Engineer: The target is a response regulator from Rhodospirillales, with this sequence: MIDAPVKRVLVIDDDQGFRDFARDAALSQGWAVETAANGQGGCTAFTRFKPDVVVLDIVMPEMDGFEVLRWFAQSGAVAKFIVLTGYNPDYANAAEKLGGAMGLNQVQMLTKPVRLATLVAAIAG

The starting minibinder is: PSLAERAYAHALREEAKAMGLIYFQALLDKGVSSAEALSRFEDLMKEFKKIKTIPDVDALFEAKMAEVN

Co-folded model of the target and the binder:
Amino acid sequence: MIDAPVKRVLVIDDDQGFRDFARDAALSQGWAVETAANGQGGCTAFTRFKPDVVVLDIVMPEMDGFEVLRWFAQSGAVAKFIVLTGYNPDYANAAEKLGGAMGLNQVQMLTKPVRLATLVAAIAG
Amino acid sequence: PSLAERAYAHALREEAKAMGLIYFQALLDKGVSSAEALSRFEDLMKEFKKIKTIPDVDALFEAKMAEVN
């Protein structure tokens, strides 16, 4: 079967409930999806899976989500980054500017809790 | 770690990241270059990782913001 490549989504979040939610959302769209429970696992999965879109929780216990984002920028990653946070959405613009300063071309901030349609639209866009 | 300890650790990390973003934006608002603002942001985040309480994160943030303003 020779078709256009399906969208490949990597979800990095320490909350299994969210990983399951995001996996279900991606599968409902026919996208390939991988998940990782922490930043180190996410960085390893990125290299293996080569995603088009990375959904990253910025607040994780072991590896700072900003450190993960910096790692992706320094490695020359070419993907869209959707960064999730539980803090005040008024800081979303600053977080996107921070990603740009790191050299990432496509960074979008979303605030948890995120609705299915919102997440799907962000990944699709 | 207890449920309460895990909740506090999460709140601490969330506070530190929010304060770091505010600091970064404040540097940009003062005309600091993106590269310099990023460098100062990363330095502040490294200092936040050494801090174990929210009041101490807030105190360092206040000190850093006083330098910007």

Analyst: Every structure and change in binding discussed here is computed, not measured.

Engineer: Binder Glu14, in helix 1, rests against target Gly86. Tell me whether Glu14→Asp affects binding.

Analyst: It doesn't appear to in the predictions, so the starting design remains the running best. The shorter Asp leaves Gly86 and only grazes target Val59 and Tyr87, which suggests the original contact contributes little.

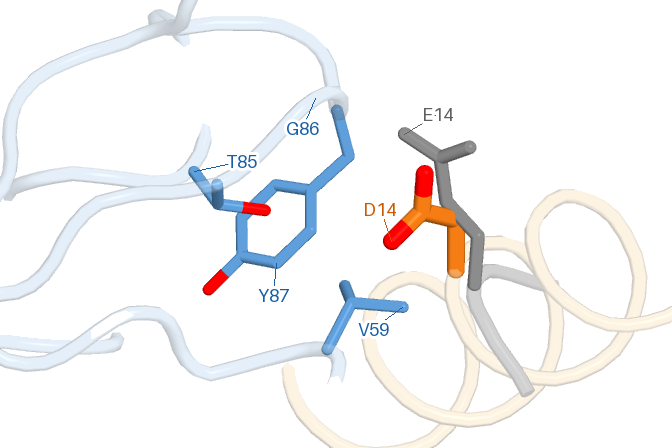
Glu14→Asp, with the old side chain gray, the new one orange, and target Val59, Thr85, Gly86 and Tyr87 blue. Throughout, dashed lines are the polar contacts of just the one model drawn; the text counts only contacts that most of the models share.

Engineer: Binder Leu21, in helix 1, sits against target Phe66, Tyr87 and Ala95. Say whether Leu21→Trp raises binding.

Analyst: It doesn't; predicted binding falls sharply, and Leu21 stays. The binder can't be placed reliably, so there are no new contacts to read. Tryptophan's double ring may be too bulky for this hydrophobic patch.

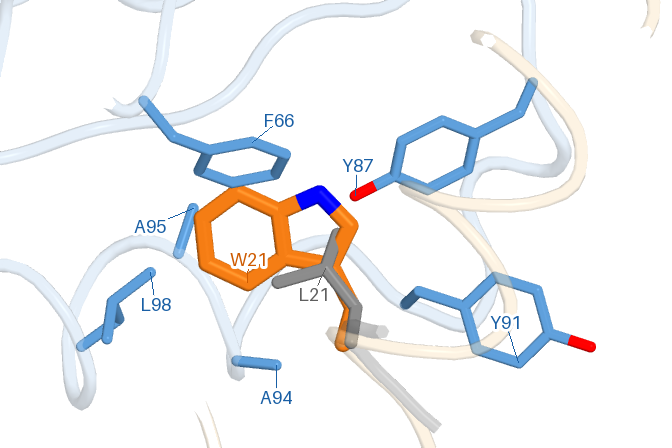
Leu21→Trp with target Phe66, Tyr87, Tyr91, Ala94, Ala95 and Leu98.

Engineer: Binder Leu27, in helix 1, makes no lasting contact with the target. Would Leu27→Gln disrupt binding?

Analyst: No, modelled binding looks undisturbed, and the running best is unchanged. Gln also stays clear of the target, probably why a polar side chain is tolerated. Elsewhere, binder Lys17 gains a backbone hydrogen bond with target Tyr87, to no evident benefit.

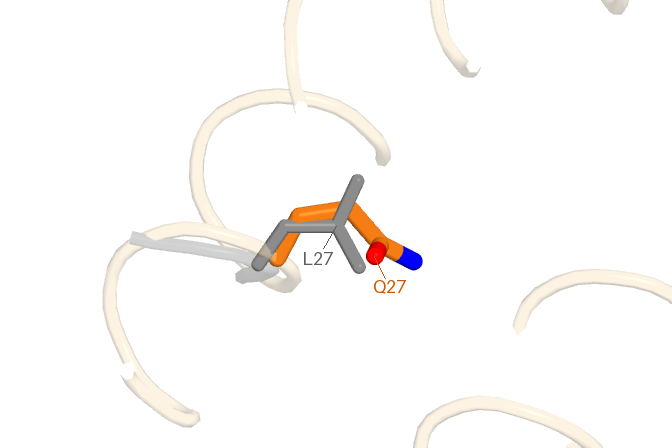
Leu27→Gln, with no target residue near enough to draw.

Engineer: Binder Lys17, in helix 1, touches target Ile58, Val59, Asp64 and Phe66, with a hydrogen bond to the Ile58 backbone and a salt bridge to Asp64. Is the Lys17→Ala design a better binder than the running best?

Analyst: Yes, it's predicted to be far better, and it becomes the running best. Ala17 touches only Phe66, but helix 2 gains contacts: binder Leu38 meets target Leu98, binder Met45 meets target Phe66, and binder Lys49 hydrogen-bonds to the backbone of target Glu62. Removing the long lysine plausibly lets the binder settle more snugly, outweighing the lost polar bonds.

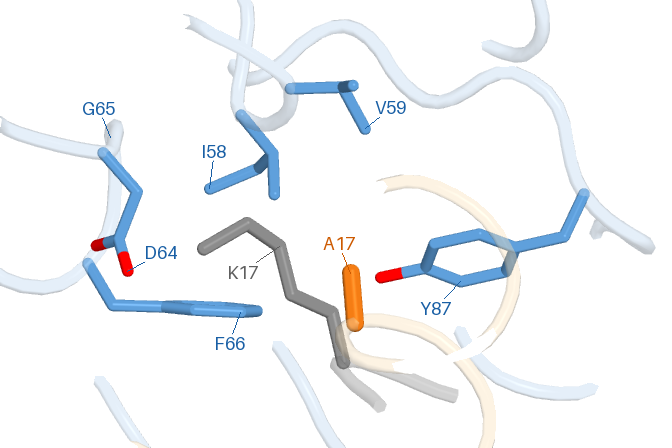
Lys17→Ala with target Ile58, Val59, Asp64, Phe66 and Tyr87.

Engineer: In helix 2, binder Leu38 touches target Leu98, Ala101 and Met102, while binder Glu42 forms a salt bridge with target Arg70. Which better describes Leu38→Arg with Glu42→Tyr: stronger than the running best, or weaker?

Analyst: Weaker, by prediction, so neither is kept. Arg38 retains those neighbours and hydrogen-bonds to the Ala101 backbone. Tyr42 lies against target Phe66, Arg70 and Met102 and bonds to the Phe66 backbone. Losing the salt bridge or putting charge on a hydrophobic patch could cancel these gains, but the two can't be separated.

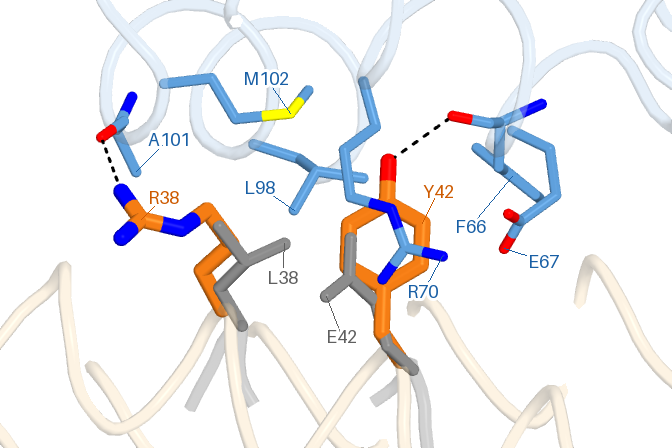
Leu38→Arg and Glu42→Tyr with target Phe66, Arg70, Leu98, Ala101 and Met102.

Engineer: Binder Leu21 now touches target Phe66, Tyr87, Ala94 and Ala95, and binder Met45 also touches Phe66. Would I regret ordering Leu21→Asn with Met45→Tyr?

Analyst: Probably; computed binding gets much worse, and both are dropped. No dependable bound structure emerges. Polar Asn may suit the hydrophobic patch poorly, or Tyr may crowd Phe66, or both.

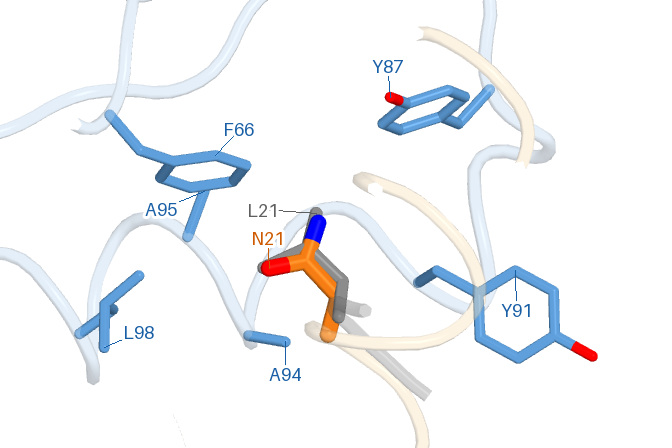
Leu21→Asn with target Phe66, Tyr87, Tyr91, Ala94, Ala95 and Leu98.

Engineer: With binder Leu21 on that same patch and binder Glu42 paired with target Arg70, tell me whether Leu21→Phe plus Glu42→Ser affects binding.

Analyst: It seems to: predicted binding weakens greatly, so the running best stands. Phe21 touches target Phe66, Tyr91 and Ala95. Ser42 offers Arg70 a hydrogen bond in place of the salt bridge, and binder Lys49 loses its bond to target Glu62. The missing charge pair may matter, though neither mutation is isolated.

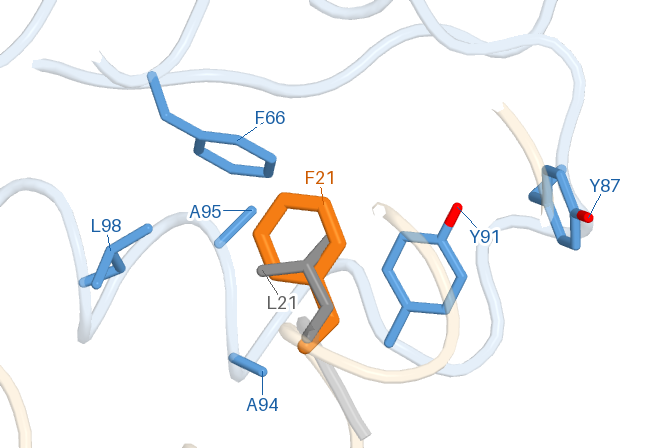
Leu21→Phe with target Phe66, Tyr87, Tyr91, Ala94, Ala95 and Leu98.

Engineer: Binder Arg13, in helix 1, leans on Pro61 in a target loop. Say whether Arg13→Met raises binding.

Analyst: It doesn't; modelled binding is flat, and Arg13 stays. Met shifts to target Val59 and Met60, and binder Ala18 picks up target Tyr91. One flexible chain seems to substitute for another, with little need for the charge.

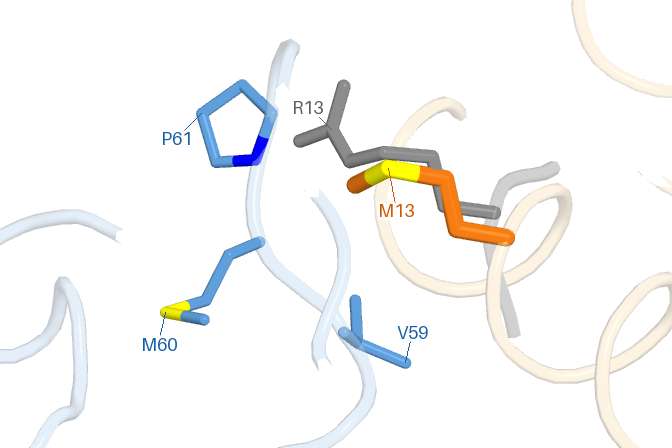
Arg13→Met with target Val59, Met60 and Pro61.

Engineer: Would Arg13→Met together with Leu21→Val disrupt binding? The arginine touches target Pro61, and the leucine target Phe66, Tyr87, Ala94 and Ala95.

Analyst: Yes, binding is expected to weaken, and neither carries forward. Met13 covers target Val59, Met60 and Pro61, but Val21 reaches only Phe66 and Ala94, and binder Leu38 loses target Leu98. Since Arg13→Met alone is neutral, valine is the likely cause, apparently too short to fill the space.

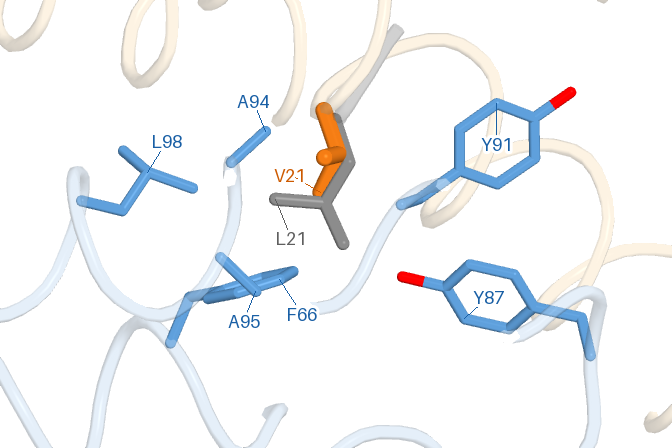
Leu21→Val with target Phe66, Tyr87, Tyr91, Ala94, Ala95 and Leu98.

Engineer: Binder Ile22, in helix 1, touches target Tyr91, and binder Met45, in helix 2, touches target Phe66. Is the design with Ile22→Met and Met45→His a better binder than the running best?

Analyst: Yes, it's the better binder in the predictions, and both mutations join Ala17 in the running best. Met22 still touches Tyr91, while His45 keeps Phe66 and adds a hydrogen bond to target Asp64. Histidine plausibly suits a spot where an aromatic ring adjoins an acid, but the gain belongs to the pair.

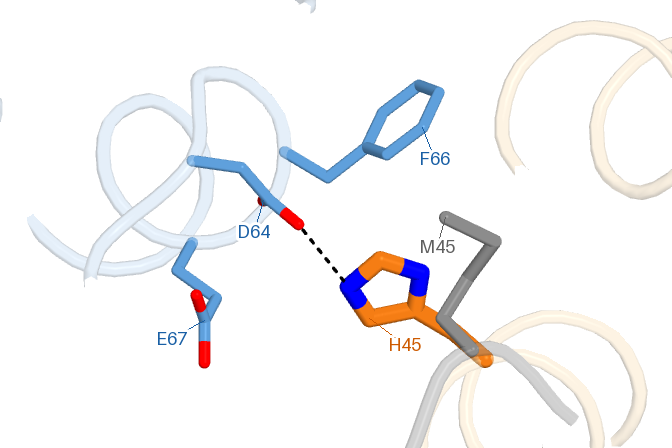
Met45→His with target Asp64, Phe66 and Glu67.

Engineer: In helix 1, binder Arg13 now touches target Val59 and Pro61, and binder Leu28 touches target Lys97. Does Arg13→Tyr with Leu28→Trp make a stronger binder than the running best, or a weaker one?

Analyst: A weaker one, as modelled, so both are set aside. Tyr13 keeps only Val59, Trp28 still meets only Lys97, and binder Gln25 gains target Ala94. The rigid rings may fit less readily, though the contacts don't show which is responsible.

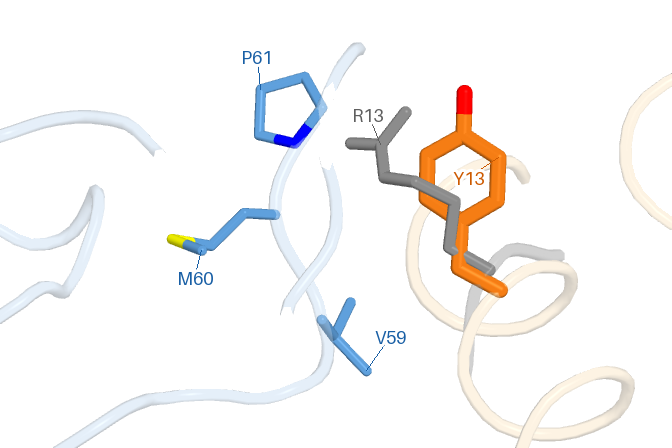
Arg13→Tyr with target Val59, Met60 and Pro61.

Engineer: Binder Ala9, in helix 1, has no consistent contact with the target. Is Ala9→Gly something I'd regret ordering?

Analyst: Probably; predicted binding is far worse, and Ala9 stays. The binder's placement becomes uncertain, and contacts don't explain why. Glycine favors helices much less than alanine, so it may destabilize helix 1.

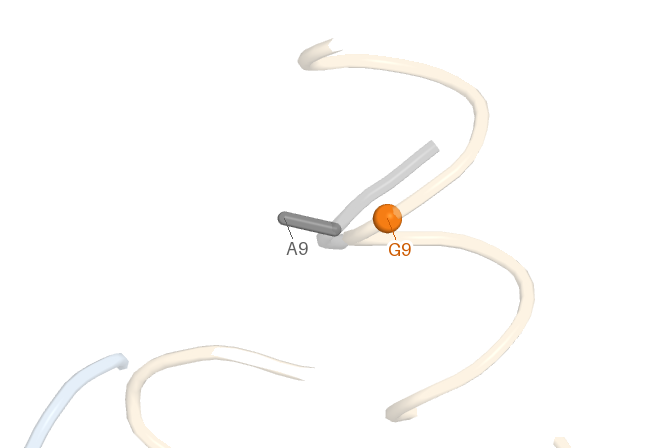
Ala9→Gly laid onto the earlier design's pose, with no target residue near enough to draw.

Engineer: Binder Leu21 now touches target Phe66, Tyr91, Ala94 and Ala95, and binder Met22 touches Tyr91. Tell me whether Leu21→Phe with Met22→Ile affects binding.

Analyst: It doesn't appear to; computed binding is about equal, and the running best holds. Phe21 adds target Ile58 and Thr85, Ile22 adds target Asp90, and binder His45 gains target Glu67. Phenylalanine can evidently fit, which casts suspicion on Glu42→Ser in the earlier pairing, although the surrounding sequence differs.

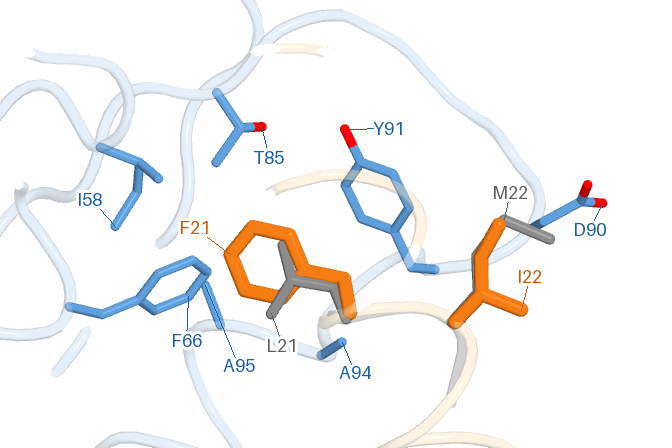
Leu21→Phe and Met22→Ile with target Ile58, Phe66, Thr85, Asp90, Tyr91, Ala94 and Ala95.

Engineer: Binder Ala17 touches target Phe66, and binder Leu28 lies against target Lys97. Say whether Ala17→Thr with Leu28→Gln raises binding.

Analyst: It doesn't; it lowers predicted binding, and neither is kept. Thr17 touches target Ile58, Phe66 and Tyr87, while Gln28 scarcely reaches Lys97. Target Ala94 loses binder Leu21 and gains binder Gln25. Either extra bulk at position 17 or poorer packing at 28 could account for it.

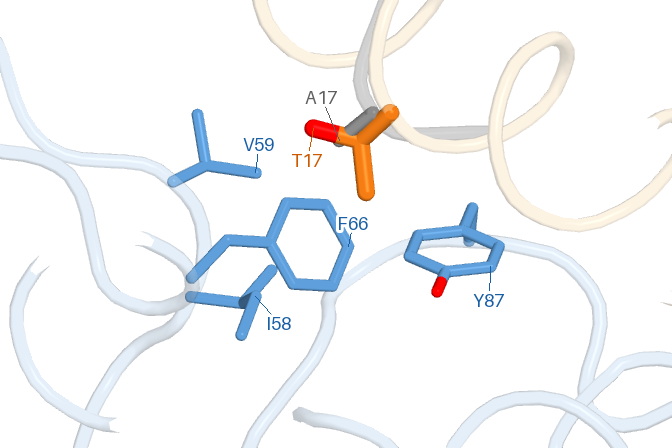
Ala17→Thr with target Ile58, Val59, Phe66 and Tyr87.

Engineer: Binder Lys49, in helix 2, forms salt bridges with target Asp64 and Glu67 and bonds to the backbone of target Glu62. Would Lys49→Glu disrupt binding?

Analyst: Yes, modelled binding is badly disrupted, so Lys49 stays. Those interactions vanish, and Glu49 puts a negative charge near Asp64. Attraction to this acidic patch has probably turned into repulsion.

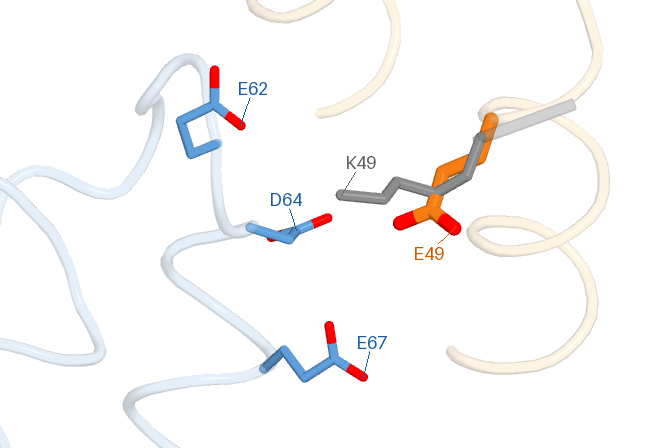
Lys49→Glu with target Glu62, Asp64 and Glu67.

Engineer: In helix 1, binder Ala17 touches target Phe66, and binder Phe24 rests on target Lys97 and Leu98. Is the design with Ala17→Met and Phe24→Tyr a better binder than the running best?

Analyst: No, it's predicted to be much poorer, and neither is kept. Met17 touches target Ile58 and Phe66, Tyr24 keeps the same neighbours, and binder Glu14 gains a hydrogen bond to the backbone of target Gly86. A long side chain at 17 may hinder close approach, as lysine seems to, but the new hydroxyl at 24 could also contribute.

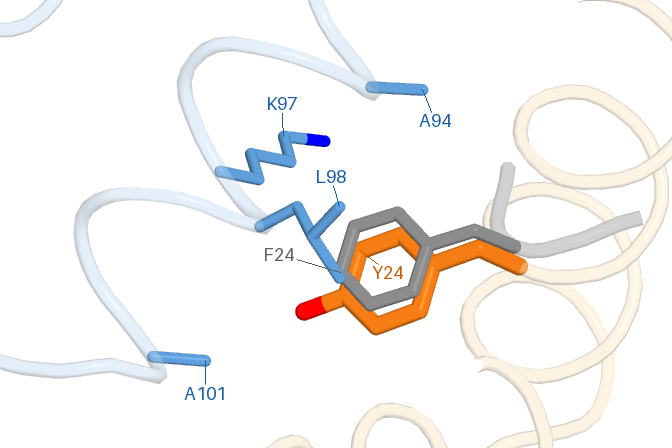
Phe24→Tyr with target Ala94, Lys97, Leu98 and Ala101.

Engineer: Which design is best overall?

Analyst: The one carrying Lys17→Ala, Ile22→Met and Met45→His, predicted to bind far better than the start, with a confidently modelled interface. Its sequence is: PSLAERAYAHALREEAAAMGLMYFQALLDKGVSSAEALSRFEDLHKEFKKIKTIPDVDALFEAKMAEVN

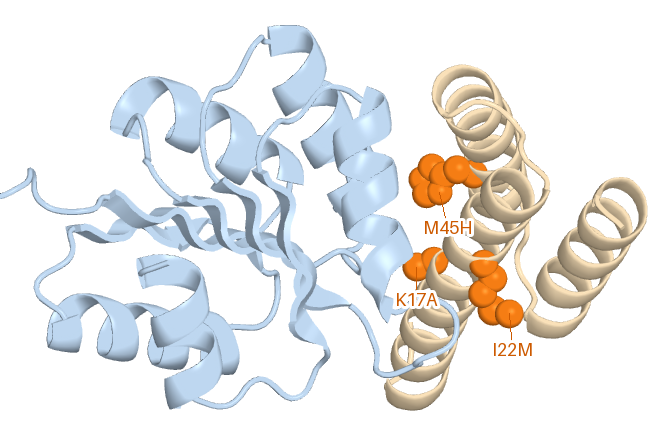
The final complex, with the target pale blue, the binder pale orange, and side chains that differ from the start as orange spheres.

Engineer: What does this target want from a binder?

Analyst: The predictions favor hydrophobic cover over target Phe66 and the surface from Tyr91 to Met102. Binder position 21 is central and suits leucine, with phenylalanine tolerated in one setting. Binder Met22, Phe24, Leu28, Leu38 and Phe41 extend that cover, though their separate contributions are unknown. The clearest gain comes from a small alanine at binder position 17.

Around that core, they favor binder Lys49 facing target Asp64 and Glu67. On evidence from paired mutations, they also favor binder Glu42 opposite target Arg70, and binder His45 beside target Asp64 and Phe66.

In the binder, they disfavor tryptophan and probably valine at 21, longer side chains at 17, glutamate at 49, and glycine at 9, even though that position makes no steady contact. Extra contacts alone don't ensure better predicted binding; fit, complementary charge and an intact helix appear to matter more.